# Nanobody mutations against the carrier domain of gramicidin S synthase 1

The target is the carrier domain of gramicidin S synthase 1 from Brevibacillus brevis: APRNEIEETLVTIWQDVLGIEKIGIKDNFYALGGDSIKAIQVAARLHSYQLKLETKDLLKYPTIDQLVHYIKDSK

The starting nanobody, numbered sequentially like the target, is: QVQLQESGGGLVQPGGSLRLSCAASGTDFGIDSAGWYRQAPGKERELVASIFEYGNIDYAESVEGRFTISRDNVKNTLYLQMNSLKPEDTAMYYCRDFETDSWGQGTQVTVSS

The two are predicted to dock like this:
Amino acid sequence: APRNEIEETLVTIWQDVLGIEKIGIKDNFYALGGDSIKAIQVAARLHSYQLKLETKDLLKYPTIDQLVHYIKDSK
Amino acid sequence: QVQLQESGGGLVQPGGSLRLSCAASGTDFGIDSAGWYRQAPGKERELVASIFEYGNIDYAESVEGRFTISRDNVKNTLYLQMNSLKPEDTAMYYCRDFETDSWGQGTQVTVSS
Repeated sequence: APRNEIEETLVTIWQDVLGIEKIGIKDNFYALGGDSIKAIQVAARLHSYQLKLETKDLLKYPTIDQLVHYIKDSK
Repeated sequence: QVQLQESGGGLVQPGGSLRLSCAASGTDFGIDSAGWYRQAPGKERELVASIFEYGNIDYAESVEGRFTISRDNVKNTLYLQMNSLKPEDTAMYYCRDFETDSWGQGTQVTVSS
């Protein structure tokens, strides 16, 4: 389903950017060691999947669950 | 550049309470997305409480139900109410603004009988 594809993409990107294998969709980006530089990397990687995200969006929607809803709503 | 100053730390007995404050200056906006970290000697700094622009709040499992994060956008201040304190809560406590990655200097909390 489309929801699962966006969710899986975010999990994969967060795993790579944060260097963590275990990522829960309710985990807080900043609790996992996120910062403004890593937020830039996340946004840049999502761009290659034609998904729009700005780094400031992680200040509003810090979990994958919230980001999935935001990304779907902005389409 | 945001400047952050923590206060409110101290020595307290187990079961006691403390309220930490983090005053922010040097920005047009308050600290909208921010958190409290702690670092015990020899350990990595860990996020214990966070609050985000749209009001989402998250706590580390070890403090949930005992700590409460809040903010006052008029005073541009972040708070951490710490209840039912335990010796393992002993650490230097730091506030961090997530937008600018700015850190305060820290305030020491020591929980000892």

Every structure and binding outcome here is a computational prediction, not a measurement.

## Proline in place of Phe98

How does the nanobody fare with proline at this CDR3 position?

Result: It is predicted to bind far worse than the starting design, which remains the baseline. Phe98 packs against the target's Tyr30, whereas the variant has no reliable pose. Proline removes the aromatic ring and constrains the backbone, and either could matter.

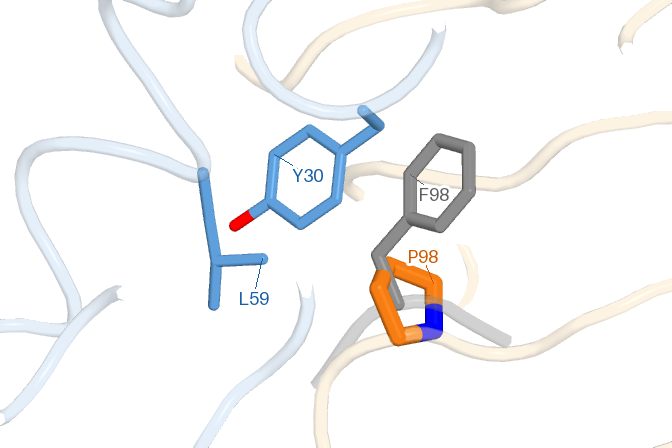
Proline in place of Phe98 near the target's Tyr30 and Leu59, overlaid on the baseline pose, with the old side chain gray, the new one orange and target residues blue. Here and below, any dashes link polar atoms that lie close in one sampled model; the text counts only contacts that most of the models share.

## Glutamine in place of Asp58, isoleucine in place of Glu99

What do these CDR2 and CDR3 mutations do together?

Result: Predicted binding is much weaker, and both are dropped. In the baseline, Asp58 hydrogen bonds to the target's Asn28 and Glu99 rests against its Leu59. The variant cannot be placed confidently, and neither mutation can be singled out.

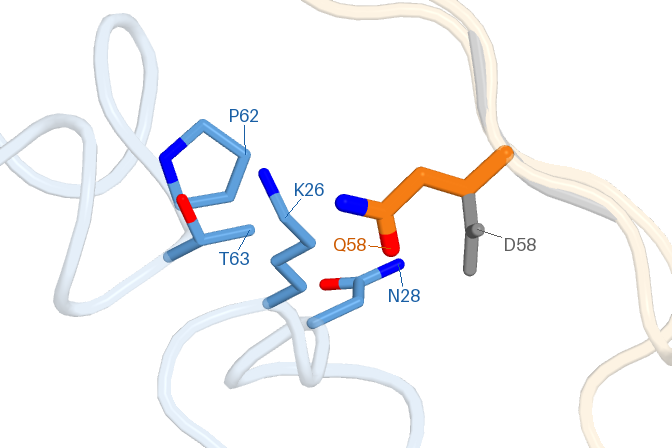
Glutamine in place of Asp58, overlaid on the baseline pose by the target's Lys26, Asn28, Pro62 and Thr63.

## Methionine in place of Phe52, phenylalanine in place of Asn56

What follows from changing these two CDR2 residues?

Result: The variant is predicted to bind better and becomes the baseline. Met52 keeps the old ring's contacts with the target's Tyr30, Leu59 and Pro62, but not Asn28. Phe56 trades a hydrogen bond to the target's Gln66 for packing across Pro62, Thr63 and Gln66, and the binder's Asp101 gains packing against the target's Asp35. The broader coverage at 56 may help, though the mutations arrive together.

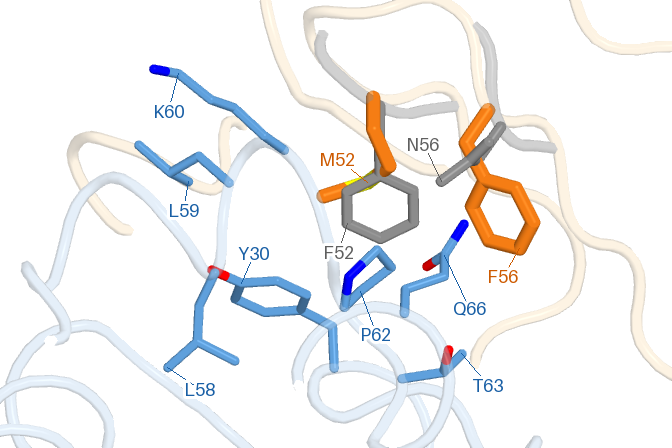
Methionine in place of Phe52 and phenylalanine in place of Asn56, with target residues including Tyr30, Leu59, Pro62 and Gln66.

## Aspartate in place of Glu99

Does a shorter acid in CDR3 make a difference?

Result: The mutation is predicted to be tolerated, without a gain, so Glu99 stays. Both acids pack against the target's Leu59, suggesting that this contact does not need glutamate's full length.

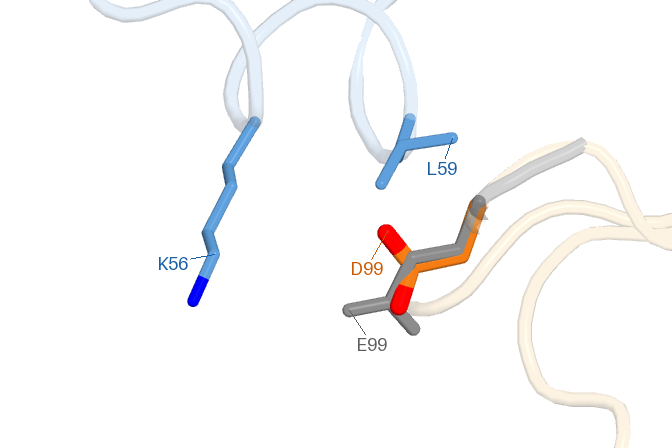
Aspartate in place of Glu99 beside the target's Lys56 and Leu59.

## Phenylalanine in place of Met52, valine in place of Glu99

What if the CDR2 ring returns alongside valine in CDR3?

Result: The variant scores about level with the baseline and is not kept. Phe52 regains contact with the target's Asn28, while Val99 only grazes its Leu59. Since Phe52 is the original residue, methionine appears unnecessary for the earlier gain.

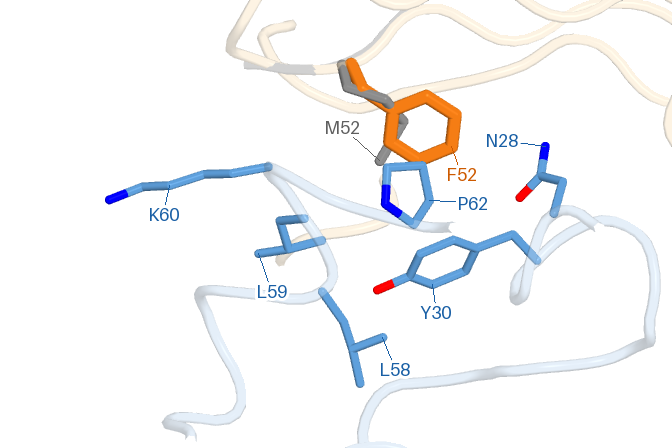
Phenylalanine in place of Met52 among target residues including Asn28, Tyr30, Leu59 and Pro62.

## Asparagine in place of Phe56, valine in place of Glu99

And if valine accompanies the original residue at CDR2 position 56?

Result: The pair is predicted to be very damaging, so the baseline holds. Asn56 touches the target's Pro62 and hydrogen bonds to Gln66, but loses Thr63. Val99 packs on the target's Leu59, while the backbone hydrogen bond between that leucine and the binder's Glu53 disappears. Valine is tolerated in the previous variant, so losing Phe56 is the likelier cause, although residue 52 also differs.

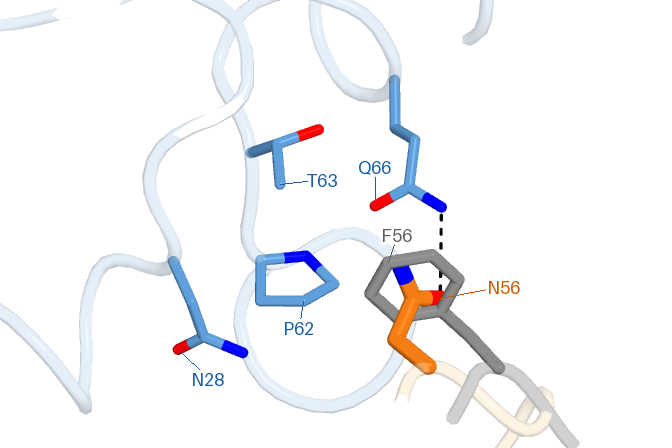
Asparagine in place of Phe56 near the target's Asn28, Pro62, Thr63 and Gln66.

## Valine in place of Glu99, tyrosine in place of Asp101

How does CDR3 respond to losing both acids?

Result: Predicted binding is far weaker, and neither mutation is kept. No dependable pose emerges. In the baseline, Asp101 sits near the target's like-charged Asp35 but hydrogen bonds to both the backbone and side chain of Ser36. A bulky tyrosine probably cannot reproduce that arrangement, though valine may contribute.

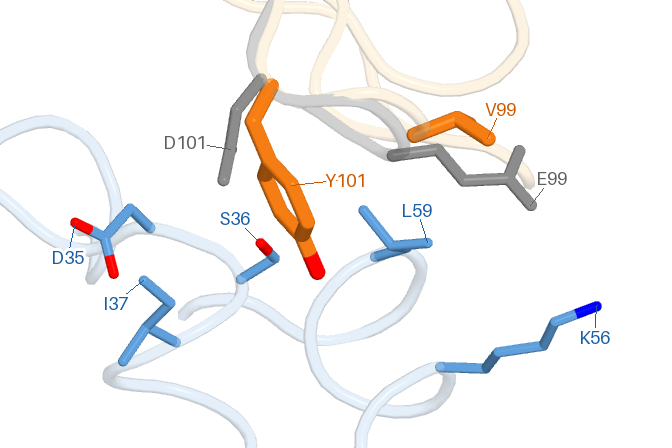
Tyrosine in place of Asp101 and valine in place of Glu99, overlaid on the baseline pose by target residues including Asp35, Ser36 and Leu59.

## Tyrosine in place of Glu99

What does an aromatic ring do at this CDR3 position?

Result: The variant scores far below the baseline and is discarded. Where glutamate lies against the target's Leu59, tyrosine yields no convincing complex. The ring may be too bulky for the space.

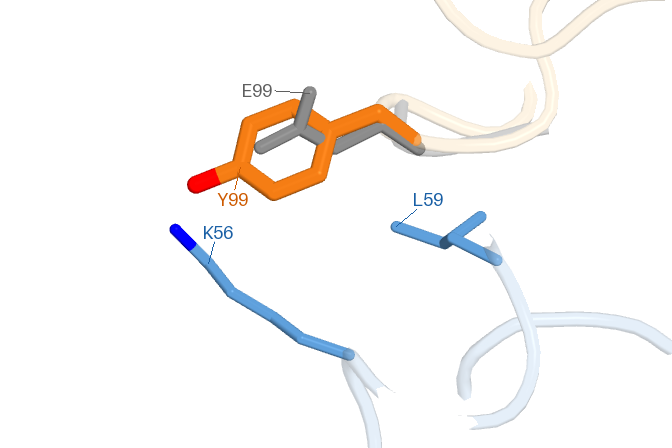
Tyrosine in place of Glu99, overlaid on the baseline pose by the target's Lys56 and Leu59.

## Lysine in place of Phe56, leucine in place of Phe98

What happens when a phenylalanine is replaced in both CDR2 and CDR3?

Result: The nanobody is predicted to bind much worse, so both rings stay. One normally covers the target's Pro62, Thr63 and Gln66, and the other meets Tyr30. With the pose uncertain, lost packing at either site could be responsible.

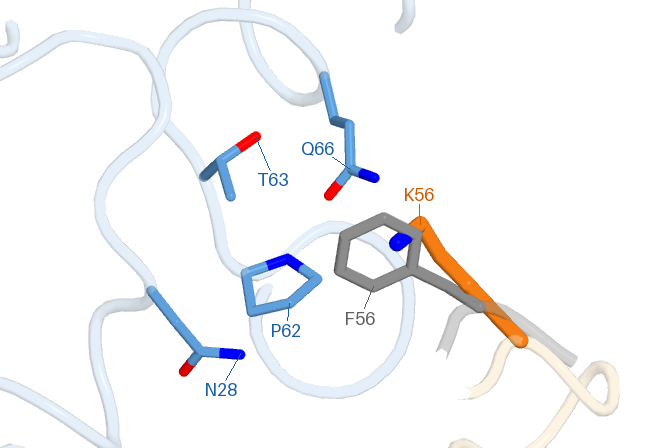
Lysine in place of Phe56 near the target's Asn28, Pro62, Thr63 and Gln66.

## Valine in place of Ser33, asparagine in place of Asp101

How do these similarly sized replacements in CDR1 and CDR3 fare?

Result: Together they are predicted to be highly damaging and are dropped. The variant has no trustworthy pose. Valine lacks the hydroxyl with which Ser33 bonds to the backbone of the target's Leu59. Asparagine removes the charge near the target's Asp35 but may bond less well to Ser36. Their effects cannot be separated.

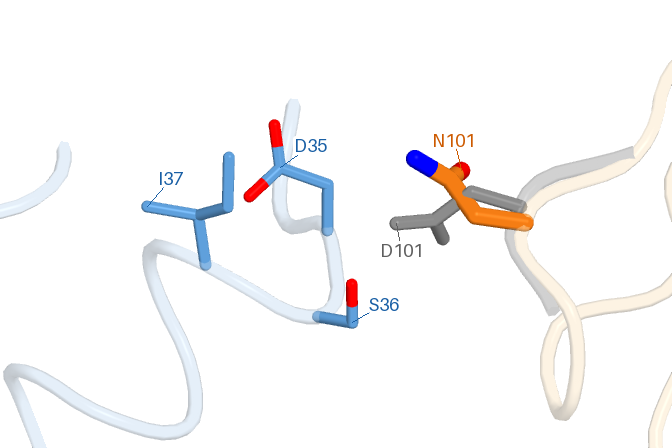
Asparagine in place of Asp101, overlaid on the baseline pose by the target's Asp35, Ser36 and Ile37.

## Phenylalanine in place of Met52, leucine in place of Glu99

What if the CDR2 ring is paired with leucine in CDR3?

Result: Predicted binding is stronger, and this becomes the baseline. Phe52 again reaches the target's Asn28, and Leu99 packs against its Leu59. The earlier Phe52 and Val99 variant differs only at 99 and gives no gain, which points to leucine. It probably offers a better nonpolar fit than short valine or charged glutamate.

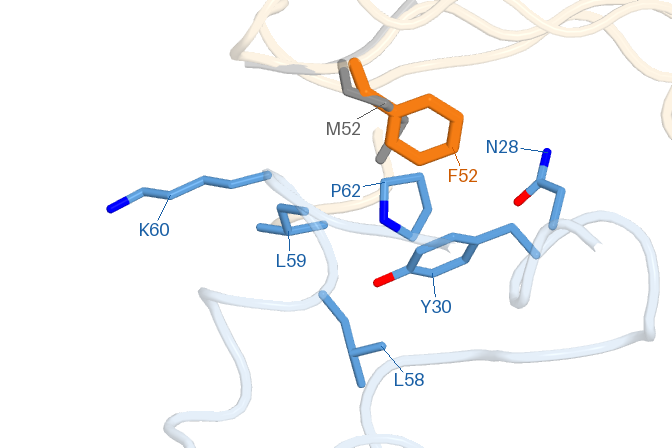
Phenylalanine in place of Met52, with target residues including Asn28, Tyr30, Leu59 and Pro62.

## Glutamate in place of Ser33, serine in place of Asp58

What comes of adding an acid to CDR1 and removing one from CDR2?

Result: This variant scores far below the baseline and is set aside. Glu33 still touches the target's Leu59 but no longer bonds to its backbone, and neither does the binder's Glu53. Ser58 scarcely reaches the target's Asn28, losing aspartate's hydrogen bond. These combined losses plausibly explain the drop.

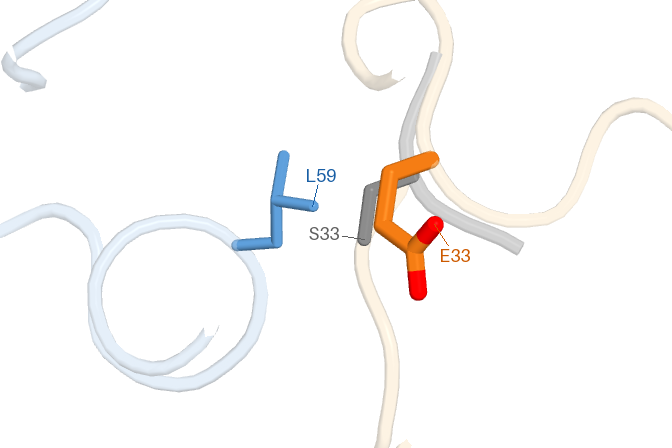
Glutamate in place of Ser33 beside the target's Leu59.

## Isoleucine in place of Phe98

How does a branched, nonpolar side chain perform here in CDR3?

Result: It is predicted to bind far worse, and Phe98 stays. The model finds no reliable pose. As with proline, the ring that meets the target's Tyr30 is gone, suggesting that nonpolar character alone is not enough.

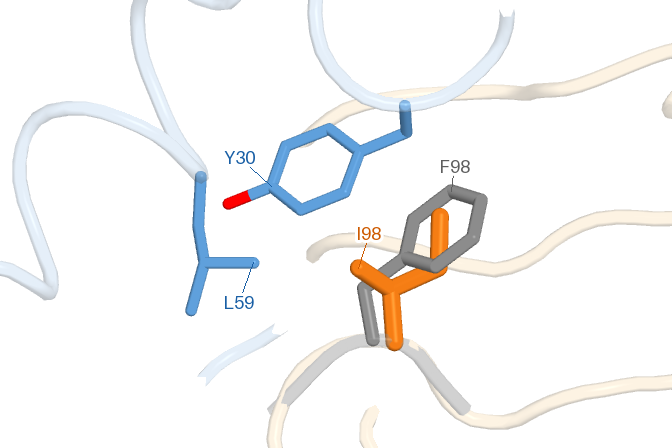
Isoleucine in place of Phe98 near the target's Tyr30 and Leu59.

## Isoleucine in place of Tyr54

What does the same side chain do in CDR2?

Result: Predicted binding is essentially unchanged, as is the baseline. Isoleucine packs against the target's Lys60 and Tyr61 just as tyrosine does, so a ring seems dispensable here.

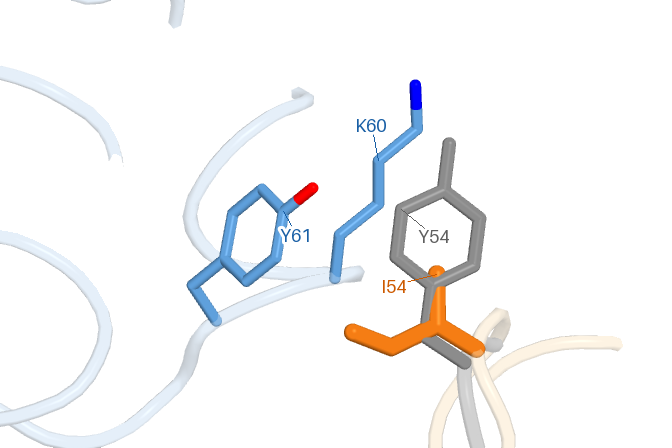
Isoleucine in place of Tyr54 beside the target's Lys60 and Tyr61.

## Aspartate in place of Ser50, alanine in place of Glu53

What if CDR2 gains one acid and loses another?

Result: Predicted binding is much weaker, and the pair is rejected. In the baseline, Ser50 hydrogen bonds to the target's Asn28 and Glu53 packs against its Lys60. Aspartate might repel the binder's Asp58, which also bonds to Asn28, while alanine offers Lys60 less surface. Without a credible pose, both explanations remain tentative.

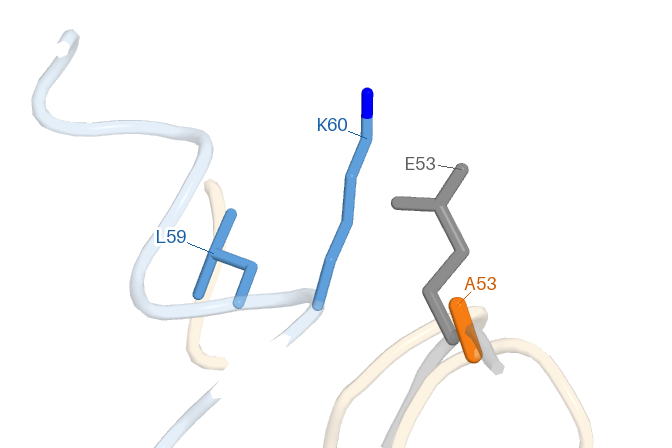
Alanine in place of Glu53, overlaid on the baseline pose by the target's Leu59 and Lys60.

## Threonine in place of Tyr54

How does a small polar residue fare at this CDR2 position?

Result: The mutation is predicted to be advantageous and joins the baseline. Thr54 keeps the packing against the target's Lys60 and Tyr61 and adds a hydrogen bond to the backbone of Lys60. Isoleucine makes no such bond and brings no gain, so the bond is the likely benefit. The binder's Glu53 loses its backbone bond to the target's Leu59, so that bond appears expendable.

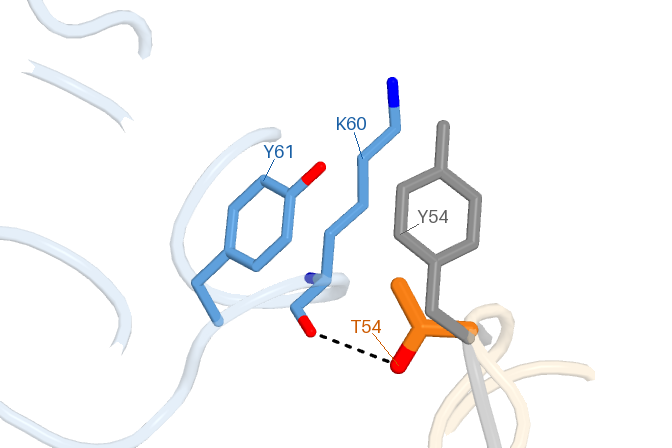
Threonine in place of Tyr54 beside the target's Lys60 and Tyr61.

## Threonine in place of Ser33, glutamate in place of Phe98

What do these CDR1 and CDR3 mutations do in combination?

Result: The variant is predicted to bind far worse and is not kept. Its pose is unresolved. Threonine retains a hydroxyl that could bond to the target's Leu59, whereas glutamate puts a charge where a ring meets the target's Tyr30. Given the other results at 98, glutamate is the stronger suspect, though threonine is not tested alone.

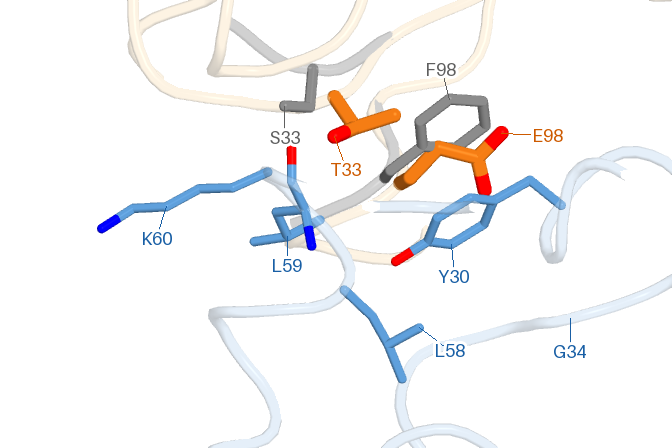
Glutamate in place of Phe98 and threonine in place of Ser33, overlaid on the baseline pose by target residues including Tyr30 and Leu59.

## The final design

The best design overall is: QVQLQESGGGLVQPGGSLRLSCAASGTDFGIDSAGWYRQAPGKERELVASIFETGFIDYAESVEGRFTISRDNVKNTLYLQMNSLKPEDTAMYYCRDFLTDSWGQGTQVTVSS

It carries threonine in place of Tyr54, phenylalanine in place of Asn56 and leucine in place of Glu99. It is predicted to bind far better than the starting nanobody, with a confidently modelled interface.

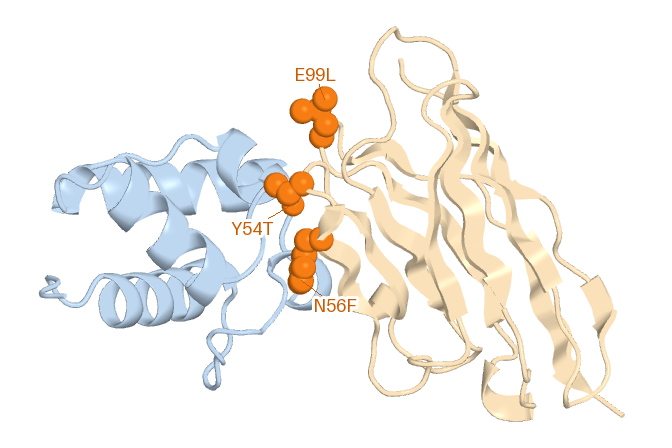
The final complex, with the target pale blue, the binder pale orange and side chains that differ from the start as orange spheres.

## What this target wants from a binder

The predictions favor nonpolar cover over the target's Tyr30, Leu59 and Pro62. The binder's Phe98 and framework Leu47 meet Tyr30, Leu99 meets Leu59, Phe52 touches all three, and Phe56 extends from Pro62 to Thr63 and Gln66. Position 99 does best with leucine, while 52 also accepts methionine.

They also favor short polar side chains on the binder: Ser33 and Thr54 for the backbone of the target's Leu59 and Lys60, Ser50 and Asp58 for its Asn28, and Asp101 for its Ser36, despite the neighboring Asp35. In the final model, the binder's Arg96 and framework Tyr37 add hydrogen bonds to the backbone of the target's Gly34 and Tyr30, respectively, though neither binder residue is varied.

The clearest changes to avoid are removing the ring at binder position 98 and putting tyrosine at 99. Replacing Ser33, Ser50, Glu53, Phe56, Asp58 or Asp101 is also predicted to be costly, but that evidence comes only from paired mutations.